Substitutions in a minibinder against a carrier domain-containing protein

A loop phenylalanine stood out in the site studied on this target, a carrier domain-containing protein. Beside it ran a helix bearing isoleucines, a tyrosine and acidic side chains. The structures and binding outcomes described here were all computed, with no experimental measurement behind them.

Target sequence: MYLAKVKEIAANILFLDSSDDIESDASFEEIGFSSIDFIDFCYEVKAQINPGIEPHDIWPFTKLLIDPQFCTEGCWTEVGKELVNEILGVDSSVEVNPKSLDKYWTPKFCAQRIEAVLNA

Starting minibinder, 89 residues: SGNLKEGKLREAVAEYFRKARLAKRQGDEKAYERILVAARKSFLEYGADEELAEELVDAVKEYAETGDVEKAKKVLKKVQKLEEEDANN

Predicted complex (target, then binder):
């Protein structure tokens, strides 16, 4: 149950007056985050939610993108496709392009990842 | 003087709030010092006088040290108000 807190953290990073301006299904890029803002976001998650949460807990695709078991030549392997779709919570028939993963990086996804990590 | 137009100073202050905060949290003292020097130059370029530029750098330092978002927001609103007053003259 972390969506409200995630939206609050994001709004504060952008110095917005209200977290209500943060759309839960919009990507962080669409909301206005730069890469530096995501680093700050991870620091705030540790400070306000749980210091044991690491960036890879929230955004676990970095290692998958460089591991040839999961991704090679810019394409997911069969195992990679299944794992990515499972992590994102999308149907197995959805084609997720490695180059467009950023569109799935949303406040809703982050809140789900935080919950999953803390309940594991 | 009187060139506080189009919200450029507010945007610069917000950007330097974020940059300085990150450098401080990462313990990168050299980057932090360079950021403060660059912030002052940027504030002067966007029309702050020397007194205002000094106040804004002090605010950047305070935010970098404390993470006090509400104080930072108040500073940004003050800058925005100054820009609006300047645009009306």

In the starting model, binder residues Ala14, Phe17, Tyr63, Ala72, Lys73 and Leu76 surrounded target Phe15. The binder's second helix also lay against the target helix spanning Ile36 to Glu44. Each trial altered the best design so far, called the parent, and was compared with it.

Trial 1 combined F17M and L22G and was predicted to bind far more tightly. In the binder's second helix, Met17 kept the contact with target Phe15, whereas Gly22 only grazed target Ile36 and Ile39, where leucine had rested against both and against Tyr43. Binder Arg21 gained salt bridges to target Asp40 and Glu44, and binder Arg18 a hydrogen bond to the backbone of target Gly32. Binder Gln26 and Lys77 lost target Tyr43 and Asp17, respectively. Removing the leucine may have let the helix settle with its arginines better placed, although neither substitution was tested alone. Both were carried forward.

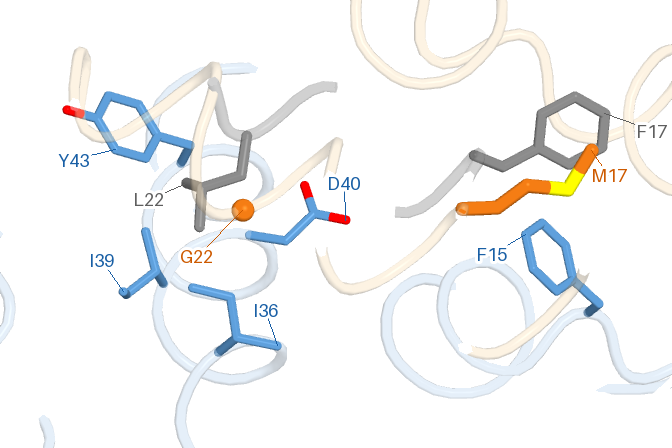
L22G and F17M are shown with target Phe15, Ile36, Ile39, Asp40 and Tyr43, with old side chains gray, new ones orange and target residues blue. In every panel, a dashed line is a polar contact in that particular model; a bond that most other predictions lack is treated as absent in the text.

Trial 2 introduced R18K and A23R, and predicted binding became far weaker. In the parent, binder Arg18 lay against target Phe15, hydrogen-bonded to Gly32 and paired with Asp37, while binder Ala23 just brushed target Ile36. The variant could not be placed reliably. Lysine keeps the charge but lacks arginine's flat hydrogen-bonding head, a possible cause that could not be separated from the added bulk at position 23.

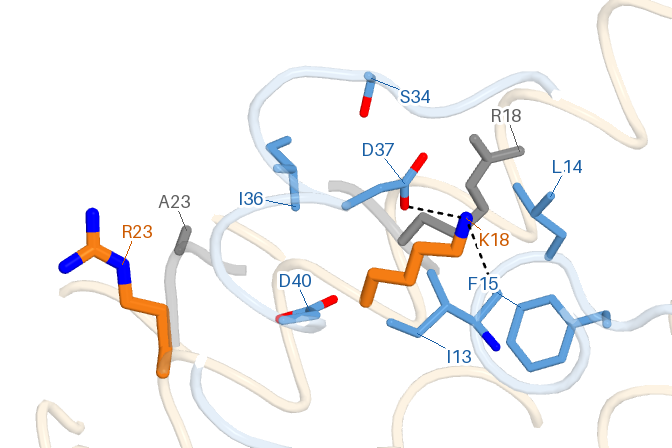
R18K and A23R appear with target residues including Phe15, Ile36 and Asp37.

With Y63M and K73W, trial 3 was predicted to bind much more weakly. Binder Tyr63 and Lys73, in the fourth and fifth helices, had both flanked target Phe15, and the lysine had also hydrogen-bonded to the backbone of target Leu16. No dependable complex emerged, and either substitution might have distorted the pocket.

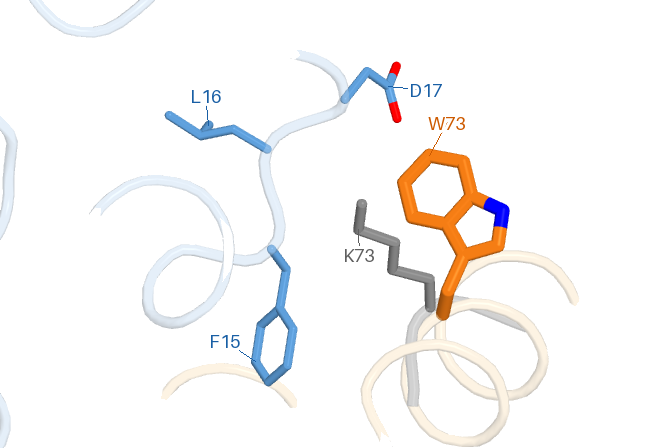
K73W is laid onto the parent's pose beside target Phe15, Leu16 and Asp17.

Trial 4 made K73Y alone, which greatly weakened predicted binding and left the binder's placement uncertain. A rigid ring probably could not copy the way lysine ran alongside target Phe15 to reach the Leu16 backbone. The same reasoning would fit the earlier tryptophan.

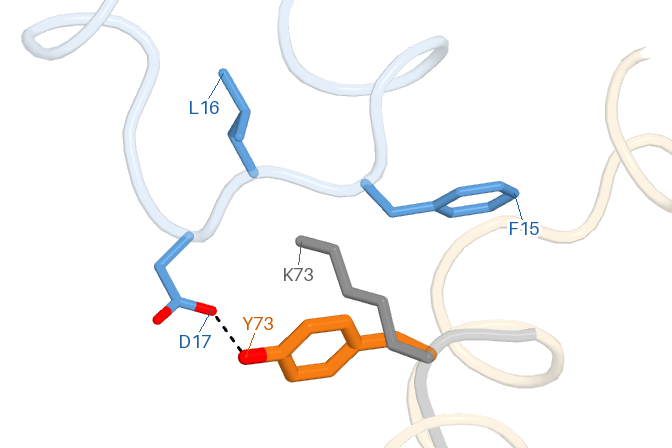
K73Y is shown with target Phe15, Leu16 and Asp17.

The K19I variant of trial 5 was predicted to bind more weakly. Binder Lys19, in the second helix, had scarcely reached target Ile36, whereas isoleucine packed against it. This added hydrophobic contact did not explain the decline.

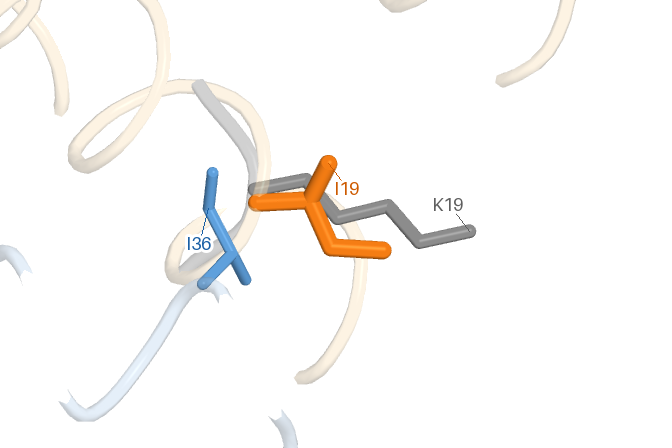
K19I is shown next to target Ile36.

Trial 6 paired R21L with L76R and was predicted to bind far more weakly, with no trustworthy arrangement of the complex. Leucine could not replace the salt bridges from binder Arg21 to target Asp40 and Glu44, and arginine put a charge where binder Leu76 had met target Phe15. Either could have been responsible.

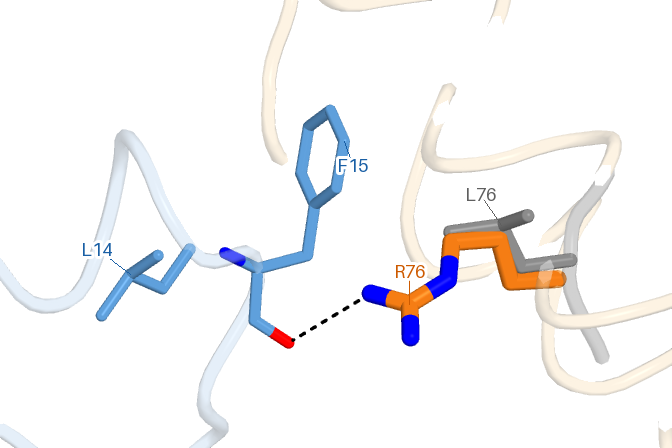
L76R appears beside target Leu14 and Phe15.

In trial 7, M17I and R18F made predicted binding much weaker, and the binding mode was unresolved. Phenylalanine could not supply the polar bonds from binder Arg18 to target Gly32 and Asp37. Branched isoleucine may also have fitted target Phe15 less well than flexible methionine.

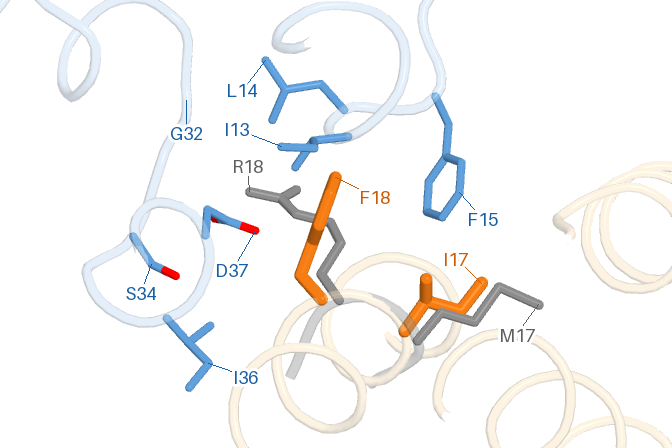
R18F and M17I are overlaid on the parent's pose near target Phe15, Gly32 and Asp37.

Trial 8, carrying K19Y and Y63A, was predicted to bind more weakly. Binder Tyr19 leaned on target Ile36, but neither binder Ala63 nor Ala14 held contact with target Phe15. Binder Arg18 picked up target Leu14, and binder Arg21 traded its bridge to target Glu44 for packing on Asp40 and a hydrogen bond to the Ile13 backbone. The new contacts apparently did not offset those lost.

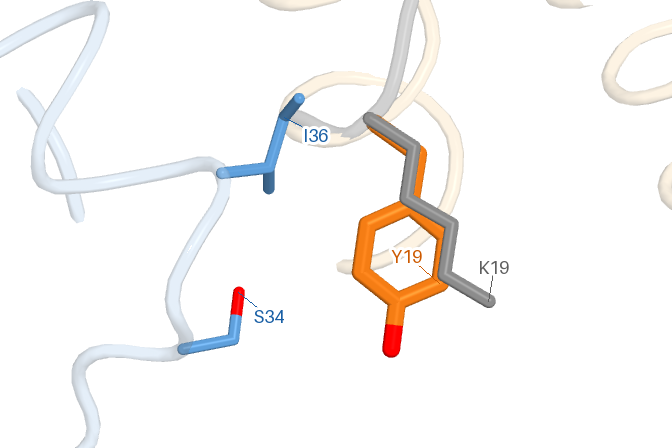
K19Y is shown with target Ser34 and Ile36.

For R18N in trial 9, predicted binding was far weaker. Binder Asn18 still touched target Phe15 and bonded to the Ile13 backbone, but the links to Gly32 and Asp37 disappeared. Binder Arg21 lost its salt bridges and binder Arg25 its backbone hydrogen bond to target Tyr43, although binder Lys77 regained target Asp17. This single substitution suggested that the length and charge of Arg18 helped position the whole second helix.

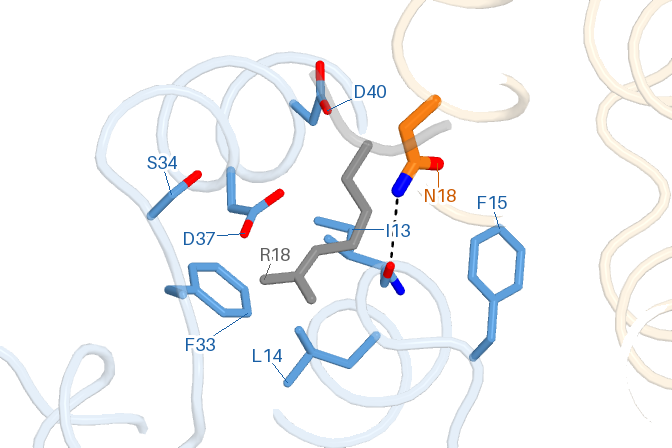
R18N appears with target residues including Ile13, Phe15, Asp37 and Asp40.

Trial 10 brought together A14L and M17N and was predicted to bind much more weakly. Both new side chains still contacted target Phe15, and binder Val69 joined them, so the contacts alone gave no explanation. Leucine may have crowded the ring, or polar asparagine may have made a poor lining for it.

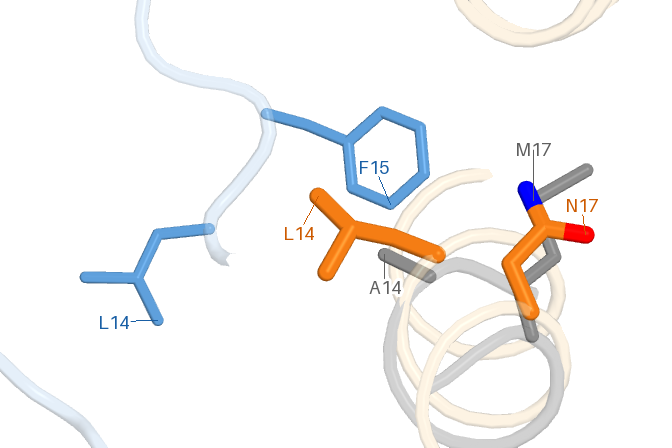
A14L and M17N are shown with target Leu14 and Phe15.

With R25I, trial 11 was predicted to bind more tightly. Binder Arg25, in the second helix, had formed salt bridges with target Asp40 and Glu44 and met Tyr43 through packing and a backbone hydrogen bond. Isoleucine instead nestled against target Ile39, Asp40 and Tyr43, while binder Arg21 kept its bridges and added packing on Asp40. With the acids already paired, a compact hydrophobic side chain plausibly suited this patch better. The variant became the parent.

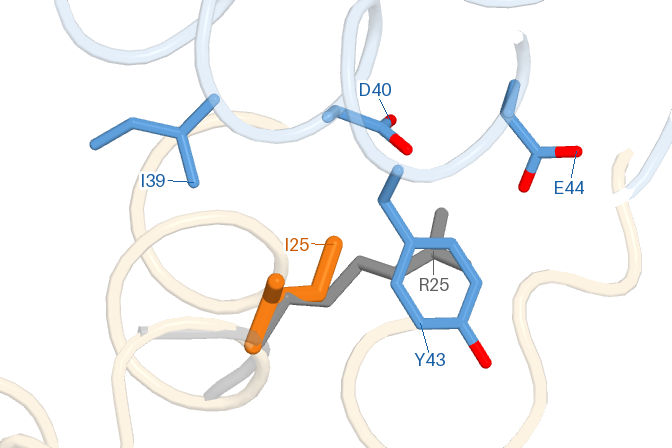
R25I is shown with target Ile39, Asp40, Tyr43 and Glu44.

Trial 12 made E6K and I35A, leaving predicted binding essentially unchanged. These positions, in the binder's first and third helices, had no persistent target contact before or after. Neither substitution was kept.

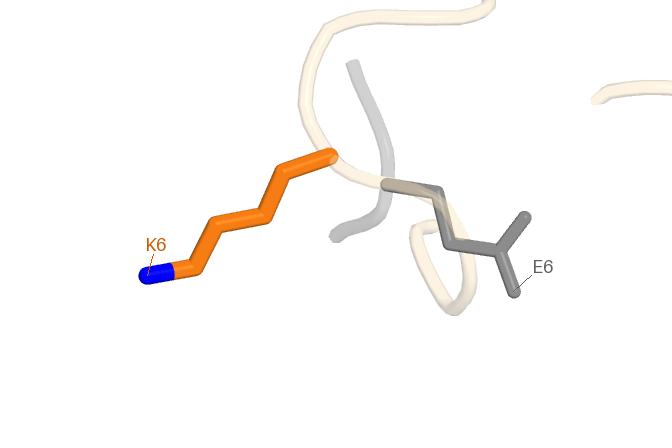
E6K is shown with no target residue near enough to draw.

K19A and I25K, in trial 13, gave a design predicted to bind far more weakly, without a reliable placement. Binder Lys19 had only skimmed target Ile36, whereas binder Ile25 had sat against target Ile39, Asp40 and Tyr43. Position 25 thus had more to lose, but this pair could not isolate the cause.

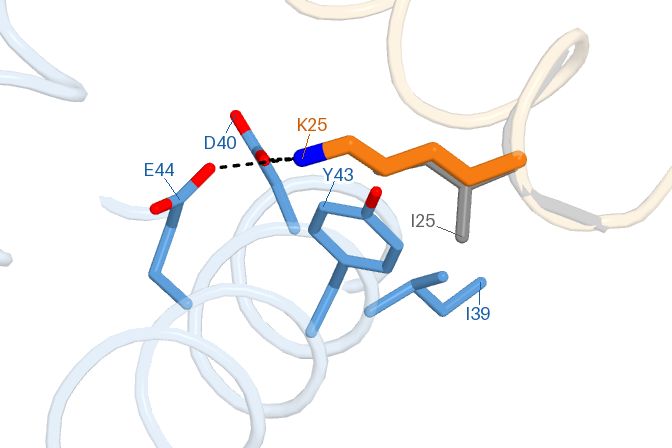
I25K appears with target Ile39, Asp40, Tyr43 and Glu44.

Trial 14 tested R18Y, and predicted binding fell sharply, with no well-defined complex. Despite its hydroxyl, tyrosine lacks the positive charge that paired with target Asp37, and it probably could not reproduce the bond to Gly32 either.

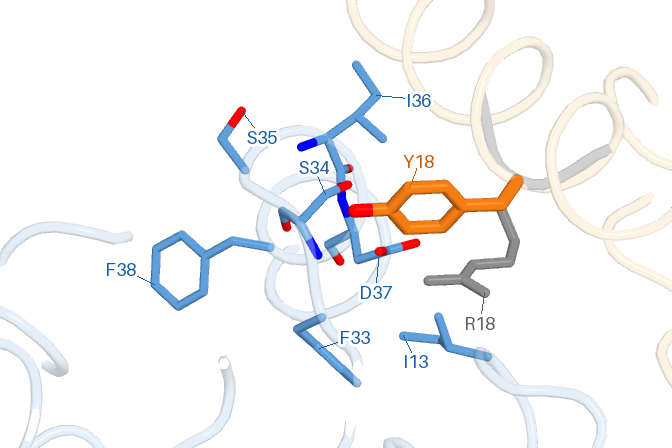
R18Y is laid onto the parent's pose near target Phe33, Ser34, Ile36 and Asp37.

The R18V and L76E variant of trial 15 was predicted to bind far more weakly, and its orientation was uncertain. Valine offered none of the polar bonds of binder Arg18, while glutamate placed a charge in the hydrophobic lining around target Phe15. Because Leu76 was never changed alone, its own contribution remained an inference.

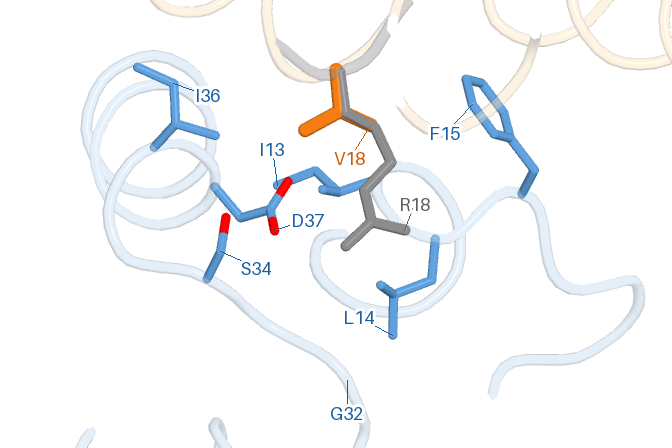
R18V is overlaid on the parent's pose near target Phe15, Gly32 and Asp37.

In trial 16, R21H and G22W greatly weakened predicted binding and yielded no credible docking. Histidine, shorter and mostly neutral, was unlikely to bridge target Asp40 and Glu44 as binder Arg21 had. Tryptophan may also have obstructed the approach to target Ile36 and Ile39 that glycine allowed.

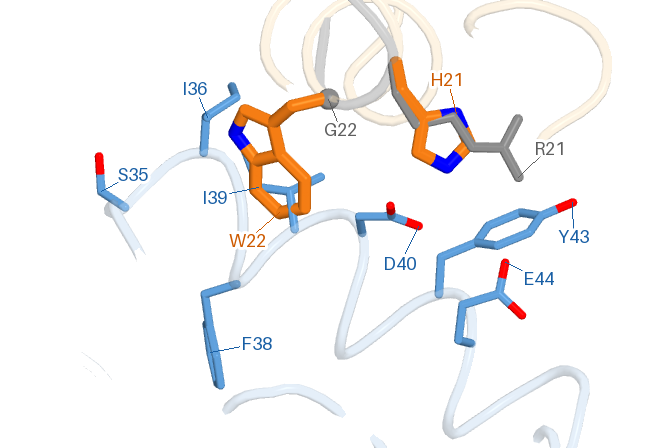
G22W and R21H are laid onto the parent's pose near target Ile36, Ile39, Asp40, Tyr43 and Glu44.

Trial 17 made I25K alone and was predicted to bind much more weakly, again without a settled complex. This substitution was therefore sufficient for a loss like that in trial 13. Lysine presumably gave up isoleucine's fit against target Ile39 and Tyr43 without recovering the interactions arginine had made there.

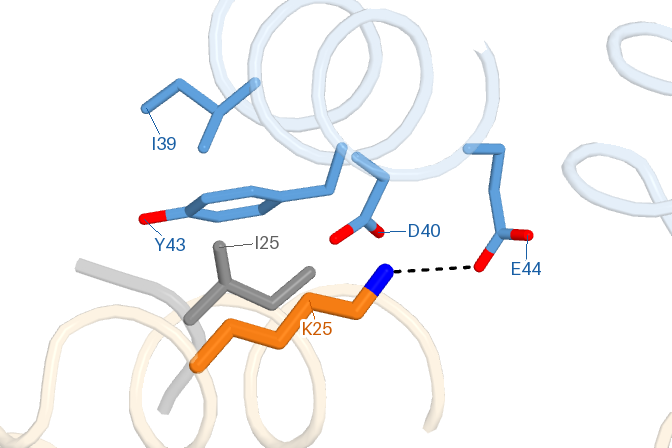
I25K is shown beside target Ile39, Asp40, Tyr43 and Glu44.

The best design overall came from trial 11 and carried F17M, L22G and R25I. It was predicted to bind far more tightly than the starting design, and its interface was modelled with confidence.

Final sequence: SGNLKEGKLREAVAEYMRKARGAKIQGDEKAYERILVAARKSFLEYGADEELAEELVDAVKEYAETGDVEKAKKVLKKVQKLEEEDANN

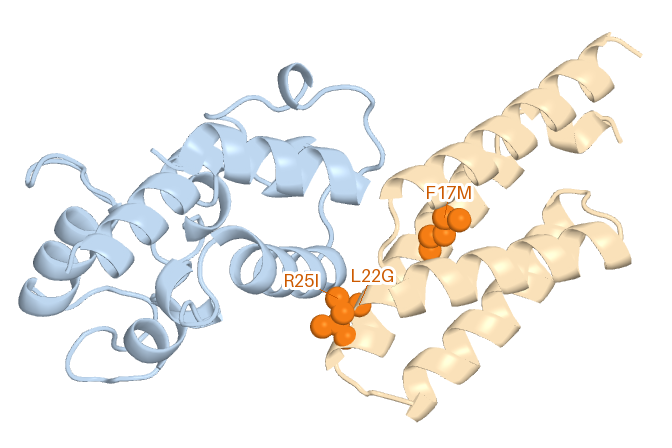
The final complex is shown with the target pale blue, the binder pale orange and side chains differing from the start as orange spheres.

The predictions favored a pocket around target Phe15 built from binder Ala14, Met17, Tyr63, Ala72 and Leu76, edged by Lys73 reaching the backbone of target Leu16. They favored arginine at binder position 18, for target Phe15, Gly32 and Asp37, and at position 21, for target Asp40 and Glu44. Glycine at binder position 22 and isoleucine at 25 suited the face of the target helix around Ile39. Single substitutions argued against replacing binder Arg18, or placing tyrosine at 73, lysine at 25 or isoleucine at 19. Paired substitutions, the only tests of positions 21 and 22, argued less firmly against losing Arg21, adding bulk at 14 or 22, trimming Tyr63, or putting polar or charged side chains at 17 and 76.